The binder, a nanobody, covered a mostly helical surface on a DUF465 domain-containing protein from Betaproteobacteria. The patch extended into adjoining loops and mixed aromatic, polar and charged side chains.

Target sequence: MFPEYRELISELKTTNRYFMNLFEKHNALDQKIKNIESRLEPGTHDEIETLKRKKLAIKDDLYDFLQKSTFHRDT

Starting nanobody: QVQLVESGGGLVQAGGSLRLSCAASGRIDYILQMGWFRQAPGKERESVAAIRSSTGSTHYADSVKGRFTISRDNSKNTVYLQMNSLKPEDTAVYYCAAVVLDSPNSPTVSAYWGQGTQVTVSS

Modelled complex:
Amino acid sequence: MFPEYRELISELKTTNRYFMNLFEKHNALDQKIKNIESRLEPGTHDEIETLKRKKLAIKDDLYDFLQKSTFHRDT
Amino acid sequence: QVQLVESGGGLVQAGGSLRLSCAASGRIDYILQMGWFRQAPGKERESVAAIRSSTGSTHYADSVKGRFTISRDNSKNTVYLQMNSLKPEDTAVYYCAAVVLDSPNSPTVSAYWGQGTQVTVSS
């Protein structure tokens, strides 16, 4: 996710509590969606769509924070 | 709030050197990155060099690589730009900038800018 910010993401995961928590929440939602889609966990199509919208909202918040946290992209 | 004060600008002949300083004051513990930008007349402001507070990692514009060096003092509240092998094309107003987290757990980040210092390189 965001390959142009790879080094910045690595830094912020260990130095910023807000970023770390938001990054962990995104990963947890991603894993839950995969578990439902692979039938490791029960869930409906509507539940998957709700989780996907939450994941996208978090991804947008992560991107905004990354853009504002540096003058430069890694790539 | 963070305040940035540049110094060290001036007039220098091509091939010469200058060292710019930027002193940060205020809530300096929350600075994520400091850097230098420049703006020549009729051109857009461009990034020159930057340094990450947490890692000390640096970045340079291609036009200054090998000639300019960004560094910081032990307190990390002052950054320097050592400019060597200066060219007339380096003539610009140089600005110090900082990216600052508003608090340790805040989702907000703000940019702060110095007043600028003129660097003029004569041929």
């Amino acid at each position: 996710m965001f390959p142009e910010y790879r080094e910045l993401i690595s830094e912020l995961k260990t130095t910023n509590r807000y970023f770390m928590n938001l990054f962990e929440k995104h990963n947890a939602l991603d894993q839950k969606i995969k578990n439902i889609e692979s039938r490791l966990e029960p869930g409906t199509h509507d539940e998957i769509e709700t989780l996907k919208r939450k994941k996208l909202a978090i991804k947008d918040d992560l991107y905004d924070f990354l853009q504002k946290s540096t003058f430069h992209r890694d790539t | 709030q963070v305040q940035l004060v540049e110094s060290g600008g001036g007039l220098v002949q091509a091939g010469g050197s200058l060292r710019l300083s930027c002193a940060a004051s205020g809530r300096i513990d929350y600075i994520l990155q400091m850097g230098w930008f420049r703006q020549a007349p009729g051109k857009e402001r461009e990034s020159v060099a930057a340094i990450r507070s947490s890692t000390g990692s640096t970045h340079y514009a291609d036009s200054v690589k090998g000639r300019f060096t960004i560094s910081r003092d032990n307190s990390k509240n002052t950054v320097y730009l050592q400019m060597n092998s200066l060219k007339p094309e380096d003539t610009a107003v140089y600005y110090c900038a900082a990216v600052v987290l508003d608090s340790p757990n805040s989702p907000t980040v703000s940019a702060y800018w110095g007043q600028g210092t003129q660097v003029t390189v004569s041929s």

No affinity was measured, and all structures and binding outcomes described here are computed predictions. Numbering is sequential along each chain and follows no antibody scheme. Each trial made two swaps in the incumbent, the best binder up to that point.

## Trial 1

R52I/N105Q replaced CDR2's Arg52, which formed a salt bridge with target Glu11 and a hydrogen bond to the target's Ser69 backbone, and CDR3's Asn105, which lay against target Arg17. Relative to the starting design, the pair weakened the predicted association. No reliable pose emerged. Losing the salt bridge was a plausible cause, although neither swap was tested alone.

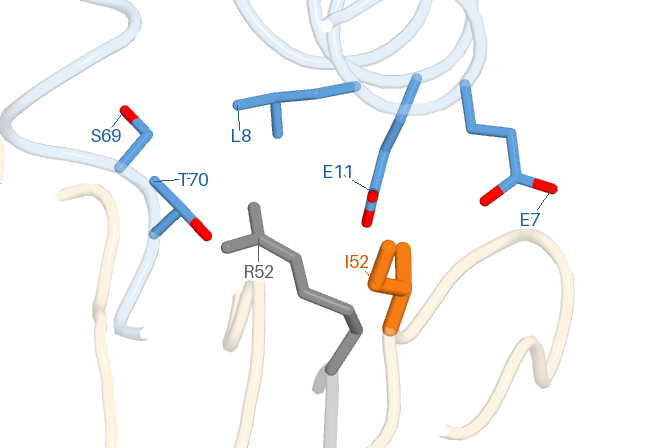
R52I is shown near target Glu11 and Ser69, with the old side chain gray, the new one orange and target residues blue. The close-ups each come from a single predicted structure, whose polar contacts are dashed; the text follows the consensus of the predictions, so the two can differ.

## Trial 2

L32I/P107R changed CDR1's Leu32, which rested on target Ser69, and CDR3's Pro107, which rested on target Tyr18. The variant's computed affinity was lower than the incumbent's. Its placement was uncertain, but isoleucine's branching or arginine's bulk may have fitted poorly.

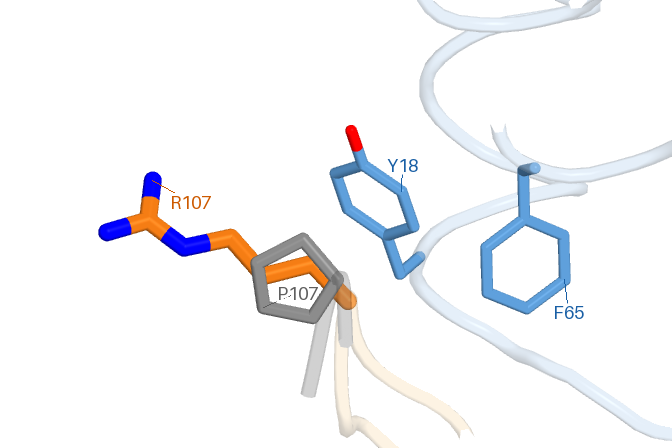
P107R is shown beside target Tyr18 and Phe65.

## Trial 3

L32E/H59L altered the leucine against target Ser69 and CDR2's His59, which touched and hydrogen-bonded to target His72. The swaps badly hurt predicted binding, and no dependable pose remained. A charge at a packing position may have been costly, as may the loss of histidine's polar ring.

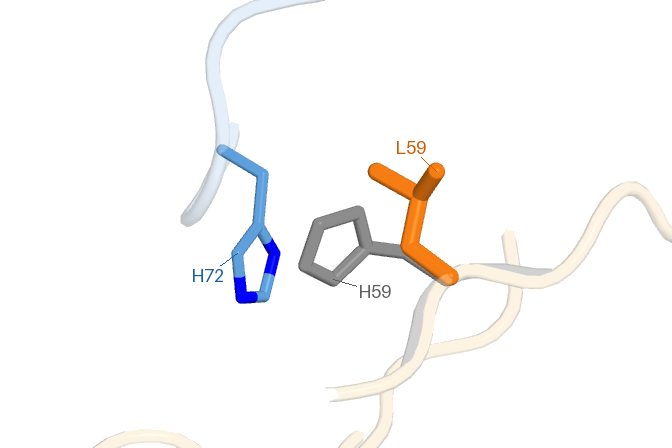
H59L is shown near target His72, with the variant laid onto the earlier design's pose.

## Trial 4

Q33V/P104H replaced CDR1's Gln33, which hydrogen-bonded to the target's Thr70 and Phe71 backbone while packing against Phe71, and CDR3's Pro104, which grazed target Asn16. The pair was predicted to be strongly affinity-reducing. The complex could not be modelled confidently, but valine may have been too nonpolar for this partly polar site.

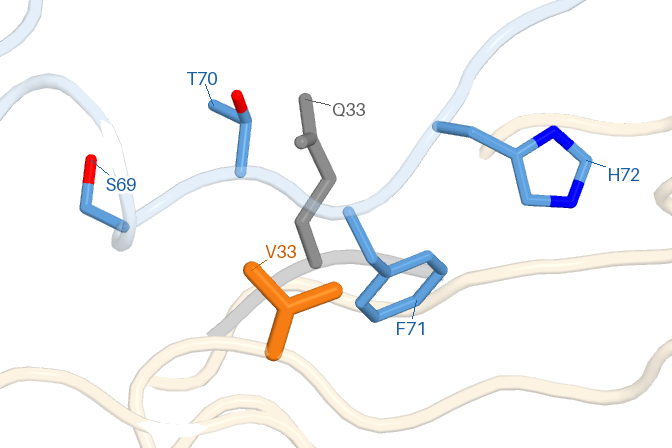
Q33V is shown with target residues Ser69 through His72.

## Trial 5

P104R/V109P changed the proline skimming target Asn16 and CDR3's Val109, which contacted target Phe65 and Lys68. The pair strengthened the modelled association, and the variant became the incumbent.

Binder Pro109 kept both contacts and added target Ser69, whereas Arg104 found no steady partner. Binder Thr108 now met target Phe65, while binder Ser47 and Thr55 stopped packing against target His72 and Glu11, respectively. Proline may have stiffened CDR3 in a shape suited to the helix, although its effect was not isolated.

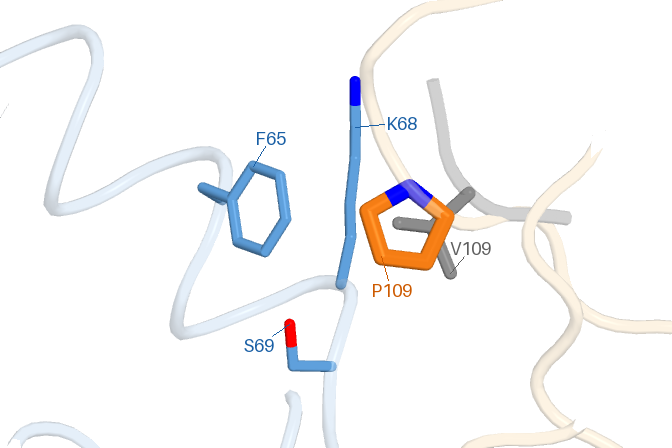
V109P is shown with target Phe65, Lys68 and Ser69.

## Trial 6

V99R/A111E replaced two CDR3 residues: Val99, which lay against target Ser69 and Phe71, and Ala111, which brushed target Arg73. Predicted affinity was far higher than the incumbent's, and both swaps were carried forward.

Binder Arg99 stretched along target Lys68, Ser69, Thr70 and Phe71 and hydrogen-bonded to the Lys68 backbone, while binder Glu111 made no consistent contact. Elsewhere, binder Tyr30 gained a hydrogen bond to target Glu11, and binder Leu101 reached target Thr15 and Asn16, although binder Thr108 lost its packing. Arginine's long stem and hydrogen-bonding tip offered the likelier explanation, but a contribution from glutamate could not be excluded.

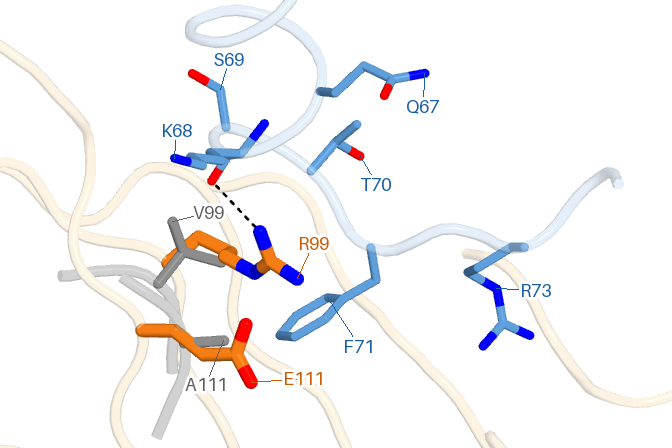
V99R/A111E is shown with target Gln67 through Phe71 and Arg73.

## Trial 7

L32E/L101V changed binder Leu32, then against target Leu12 and Ser69, and CDR3's Leu101, against target Thr15, Asn16 and Phe65. The swaps severely hurt computed binding and left no trustworthy pose. Charging one leucine site and shortening the other probably disrupted nonpolar packing.

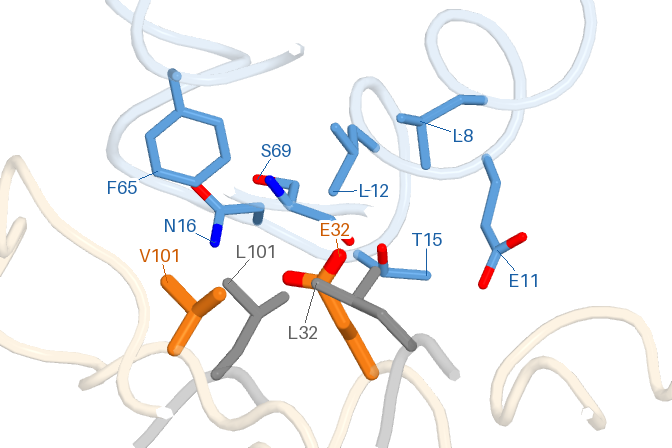
L32E/L101V is shown with target Leu12, Thr15, Asn16, Phe65 and Ser69.

## Trial 8

A98S/R104S altered CDR3's Ala98, which grazed target Phe71, and Arg104. In this incumbent, the arginine hydrogen-bonded to the target's Thr14 backbone and used its own backbone to bond with target Asn16 and Arg17, despite the latter's like charge. The prediction classed the pair as affinity-reducing.

Binder Ser98 remained peripheral, and Ser104 held no steady contact. Binder Tyr30 lost its hold on target Glu11 and Thr15, although binder Arg52 gained a bond to the target's Ser69 backbone. The lost contacts plausibly outweighed that gain.

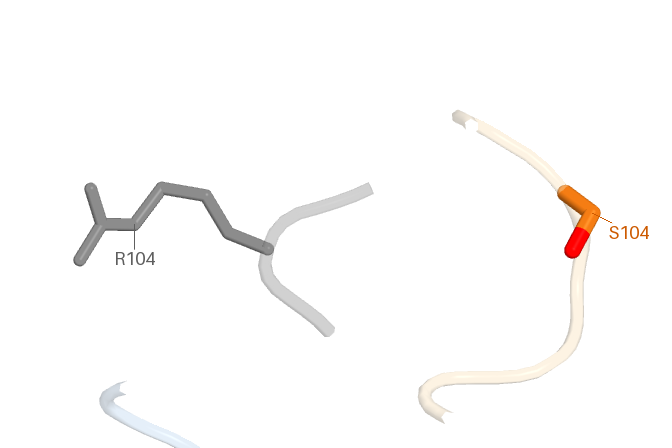
R104S is shown with the old binder laid onto the new pose and no target residue close enough to draw.

## Trial 9

S106R/T108N replaced CDR3's Ser106, whose backbone hydrogen-bonded to target Asn16, and Thr108, which lightly touched target Phe65 and Lys68. The pair greatly weakened the predicted association. With no reliable pose, crowding of the loop by arginine was only a possible explanation.

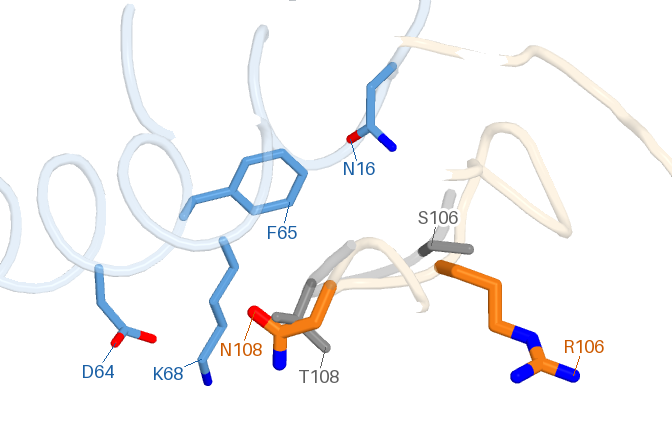
S106R/T108N is shown with target Asn16, Asp64, Phe65 and Lys68.

## Trial 10

D29F/Q33E changed CDR1's Asp29, which skimmed target Thr15, and the glutamine bonded to target Thr70 and Phe71. Modelled affinity was higher, and the variant became the incumbent.

Binder Phe29 stayed marginal, while Glu33 kept the glutamine's contacts and added packing against target Thr70. Binder Leu101 and Arg104 gained packing against target Leu12 and Arg17, respectively, and binder Ser103 lost a backbone bond to target Asn16. A closer overall fit may explain the gain, which could not be assigned to either swap.

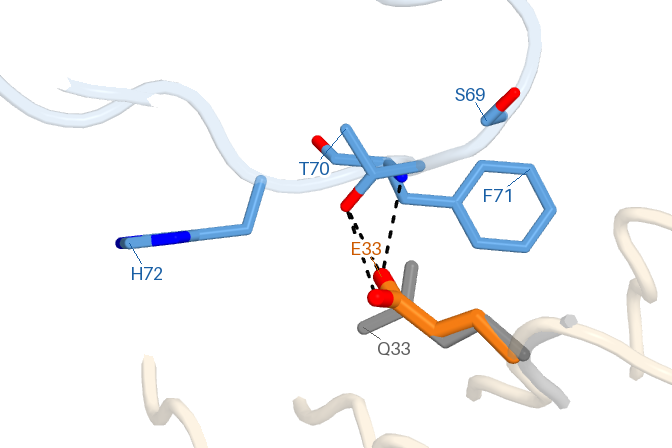
Q33E is shown with target residues Ser69 through His72.

## Trial 11

D102L/S106A replaced CDR3's Asp102, which had no stable partner, and the serine bonded to target Asn16. The swaps scarcely changed predicted binding and were not kept. Binder Ala106 preserved the backbone bond, suggesting that the hydroxyl was dispensable. Binder Arg99 gained a bond to the target's Gln67 backbone, while binder Leu101 lost target Leu12.

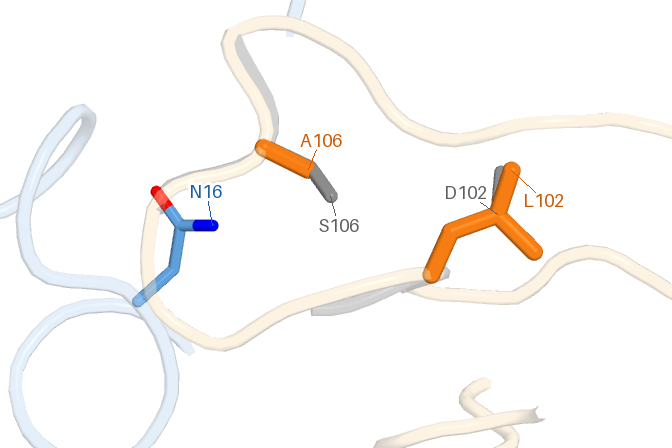
D102L/S106A is shown with target Asn16.

## Trial 12

S54A/P107N altered CDR2's Ser54, which touched and hydrogen-bonded to target Glu11, and the proline on target Tyr18. The pair was computed to be roughly affinity-neutral, so the incumbent stood. Both new residues kept the packing, which apparently mattered more than the lost serine bond or binder Asn105's lost contact with target Arg17.

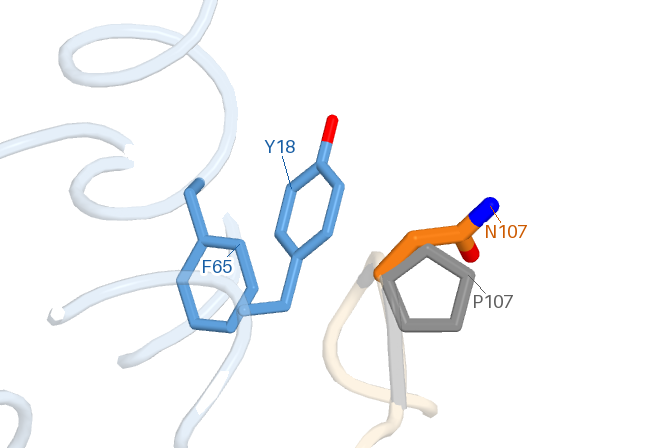
P107N is shown beside target Tyr18 and Phe65.

## Trial 13

L101T/S106D changed the leucine spanning target Leu12, Thr15, Asn16 and Phe65, and the serine bonded to target Asn16. Relative to the incumbent, the pair sharply weakened the modelled association.

Binder Thr101 only brushed target Asn16 and Phe65, and binder Asp106 had no steady contact. Binder Arg104 also lost its bond to target Asn16 and its packing against Arg17. Threonine was probably too short and polar for this patch, although aspartate may also have displaced the loop.

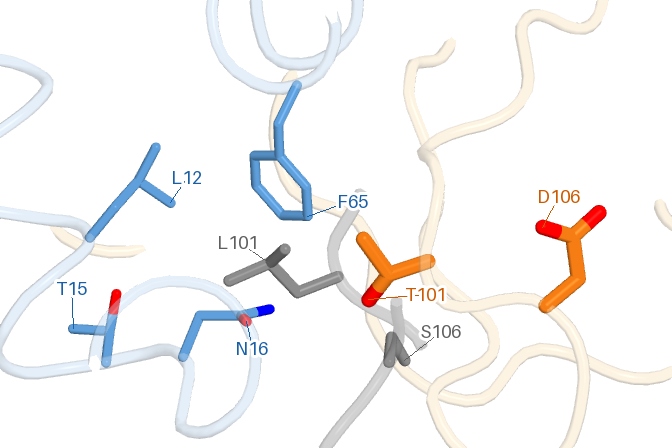
L101T/S106D is shown with target Leu12, Thr15, Asn16 and Phe65.

## Trial 14

R52E/H59Y replaced the arginine linking target Glu11 and Ser69, and the histidine against target His72. Predicted affinity was lower than the incumbent's. Binder Tyr59 kept the packing, but Glu52 lost both of arginine's interactions and sat near target Glu7. Charge reversal beside an acidic patch was the likely cause.

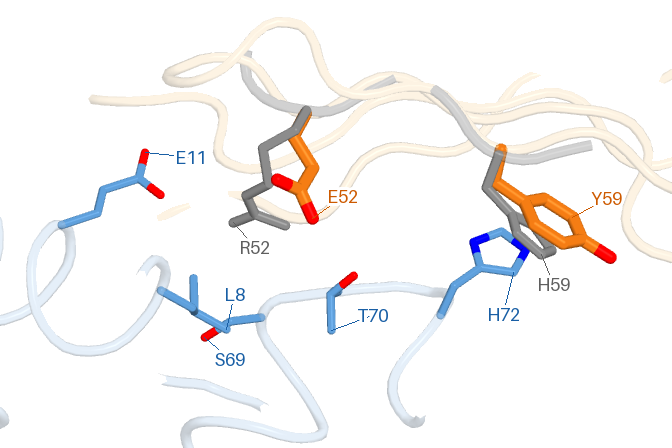
R52E/H59Y is shown with target Glu11, Ser69 and His72.

## Trial 15

R52L/R99D removed the arginine paired with target Glu11 and the one lying along target Lys68 through Phe71. The swaps greatly hurt expected binding, and the binder could not be placed with confidence. Neither replacement offers arginine's reach or hydrogen-bond donors, so two anchors were probably lost together.

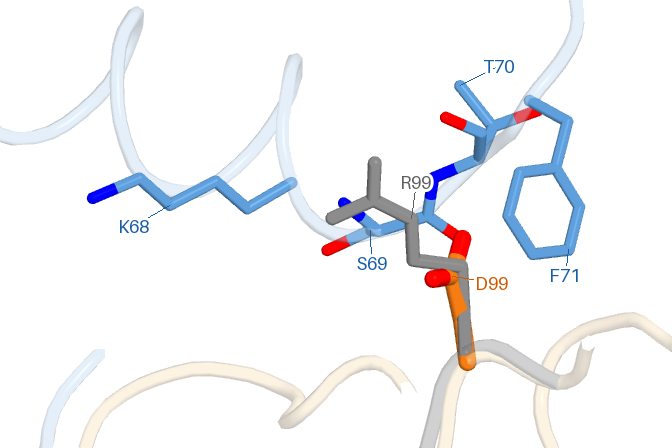
R99D is shown near target Lys68 through Phe71, with the variant laid onto the earlier design's pose.

## Trial 16

A97S/S106G changed CDR3's Ala97, which sat against target Phe71, and the serine bonded to target Asn16. The pair was predicted to be strongly affinity-reducing, and no convincing pose resulted. A hydroxyl beside the aromatic ring, or a loop loosened by glycine, could have been responsible.

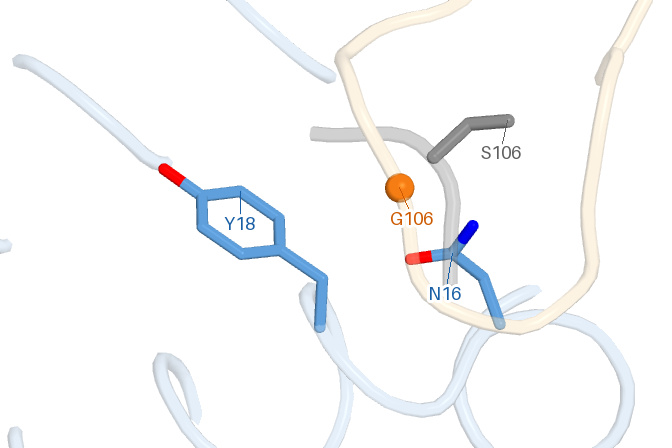
S106G is shown with target Asn16 and Tyr18.

## Trial 17

E33T/S106T replaced the glutamate bonded to target Thr70 and Phe71, and the serine bonded to target Asn16. The pair left the predicted association about the same and was not retained.

Binder Thr33 kept the packing without the hydrogen bonds, and Thr106 kept its backbone bond. New contacts from binder Leu32 to target Leu12 and from binder Ala50 to target Phe71 may have compensated.

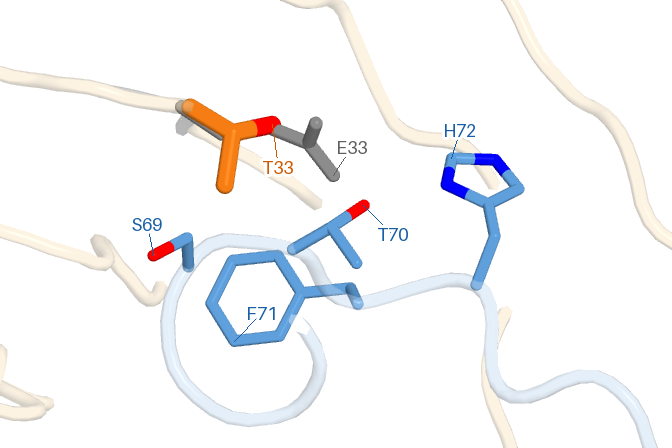
E33T is shown with target residues Ser69 through His72.

## The resulting design

The best design came from trial 10 and carried D29F/Q33E/V99R/P104R/V109P/A111E. Its predicted binding was far better than the starting nanobody's, and its interface was modelled with confidence.

Final sequence: QVQLVESGGGLVQAGGSLRLSCAASGRIFYILEMGWFRQAPGKERESVAAIRSSTGSTHYADSVKGRFTISRDNSKNTVYLQMNSLKPEDTAVYYCAARVLDSRNSPTPSEYWGQGTQVTVSS

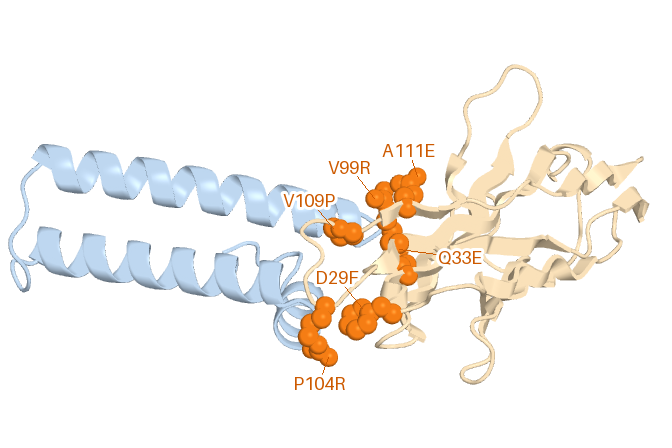
The whole complex is shown with the target pale blue, the binder pale orange and side chains that differ from the start as orange spheres.

## What the target favored

Because swaps came in pairs, preferences at single positions remain inferences. The predictions favored two binder arginines: Arg52 opposite target Glu11, and Arg99 along target Lys68 through Phe71. They also favored nonpolar packing, with binder Leu32 at target Ser69, Leu101 reaching target Leu12 and Phe65, and Pro109 against target Phe65, Lys68 and Ser69. Target Phe71 was further enclosed by binder Glu33, Phe37, Ala97 and Glu111.

Binder position 33 accepted polar side chains that preserved packing, and position 106 accepted serine, alanine or threonine, all of which kept the backbone bond to target Asn16. Binder positions 54, 102 and 107 allowed some variation.

The predictions argued against removing either anchoring arginine, charging binder position 32, shortening Leu101 or making Ala97 polar. They likewise disfavored variants with valine at binder position 33, serine at 104, or arginine, aspartate or glycine at 106.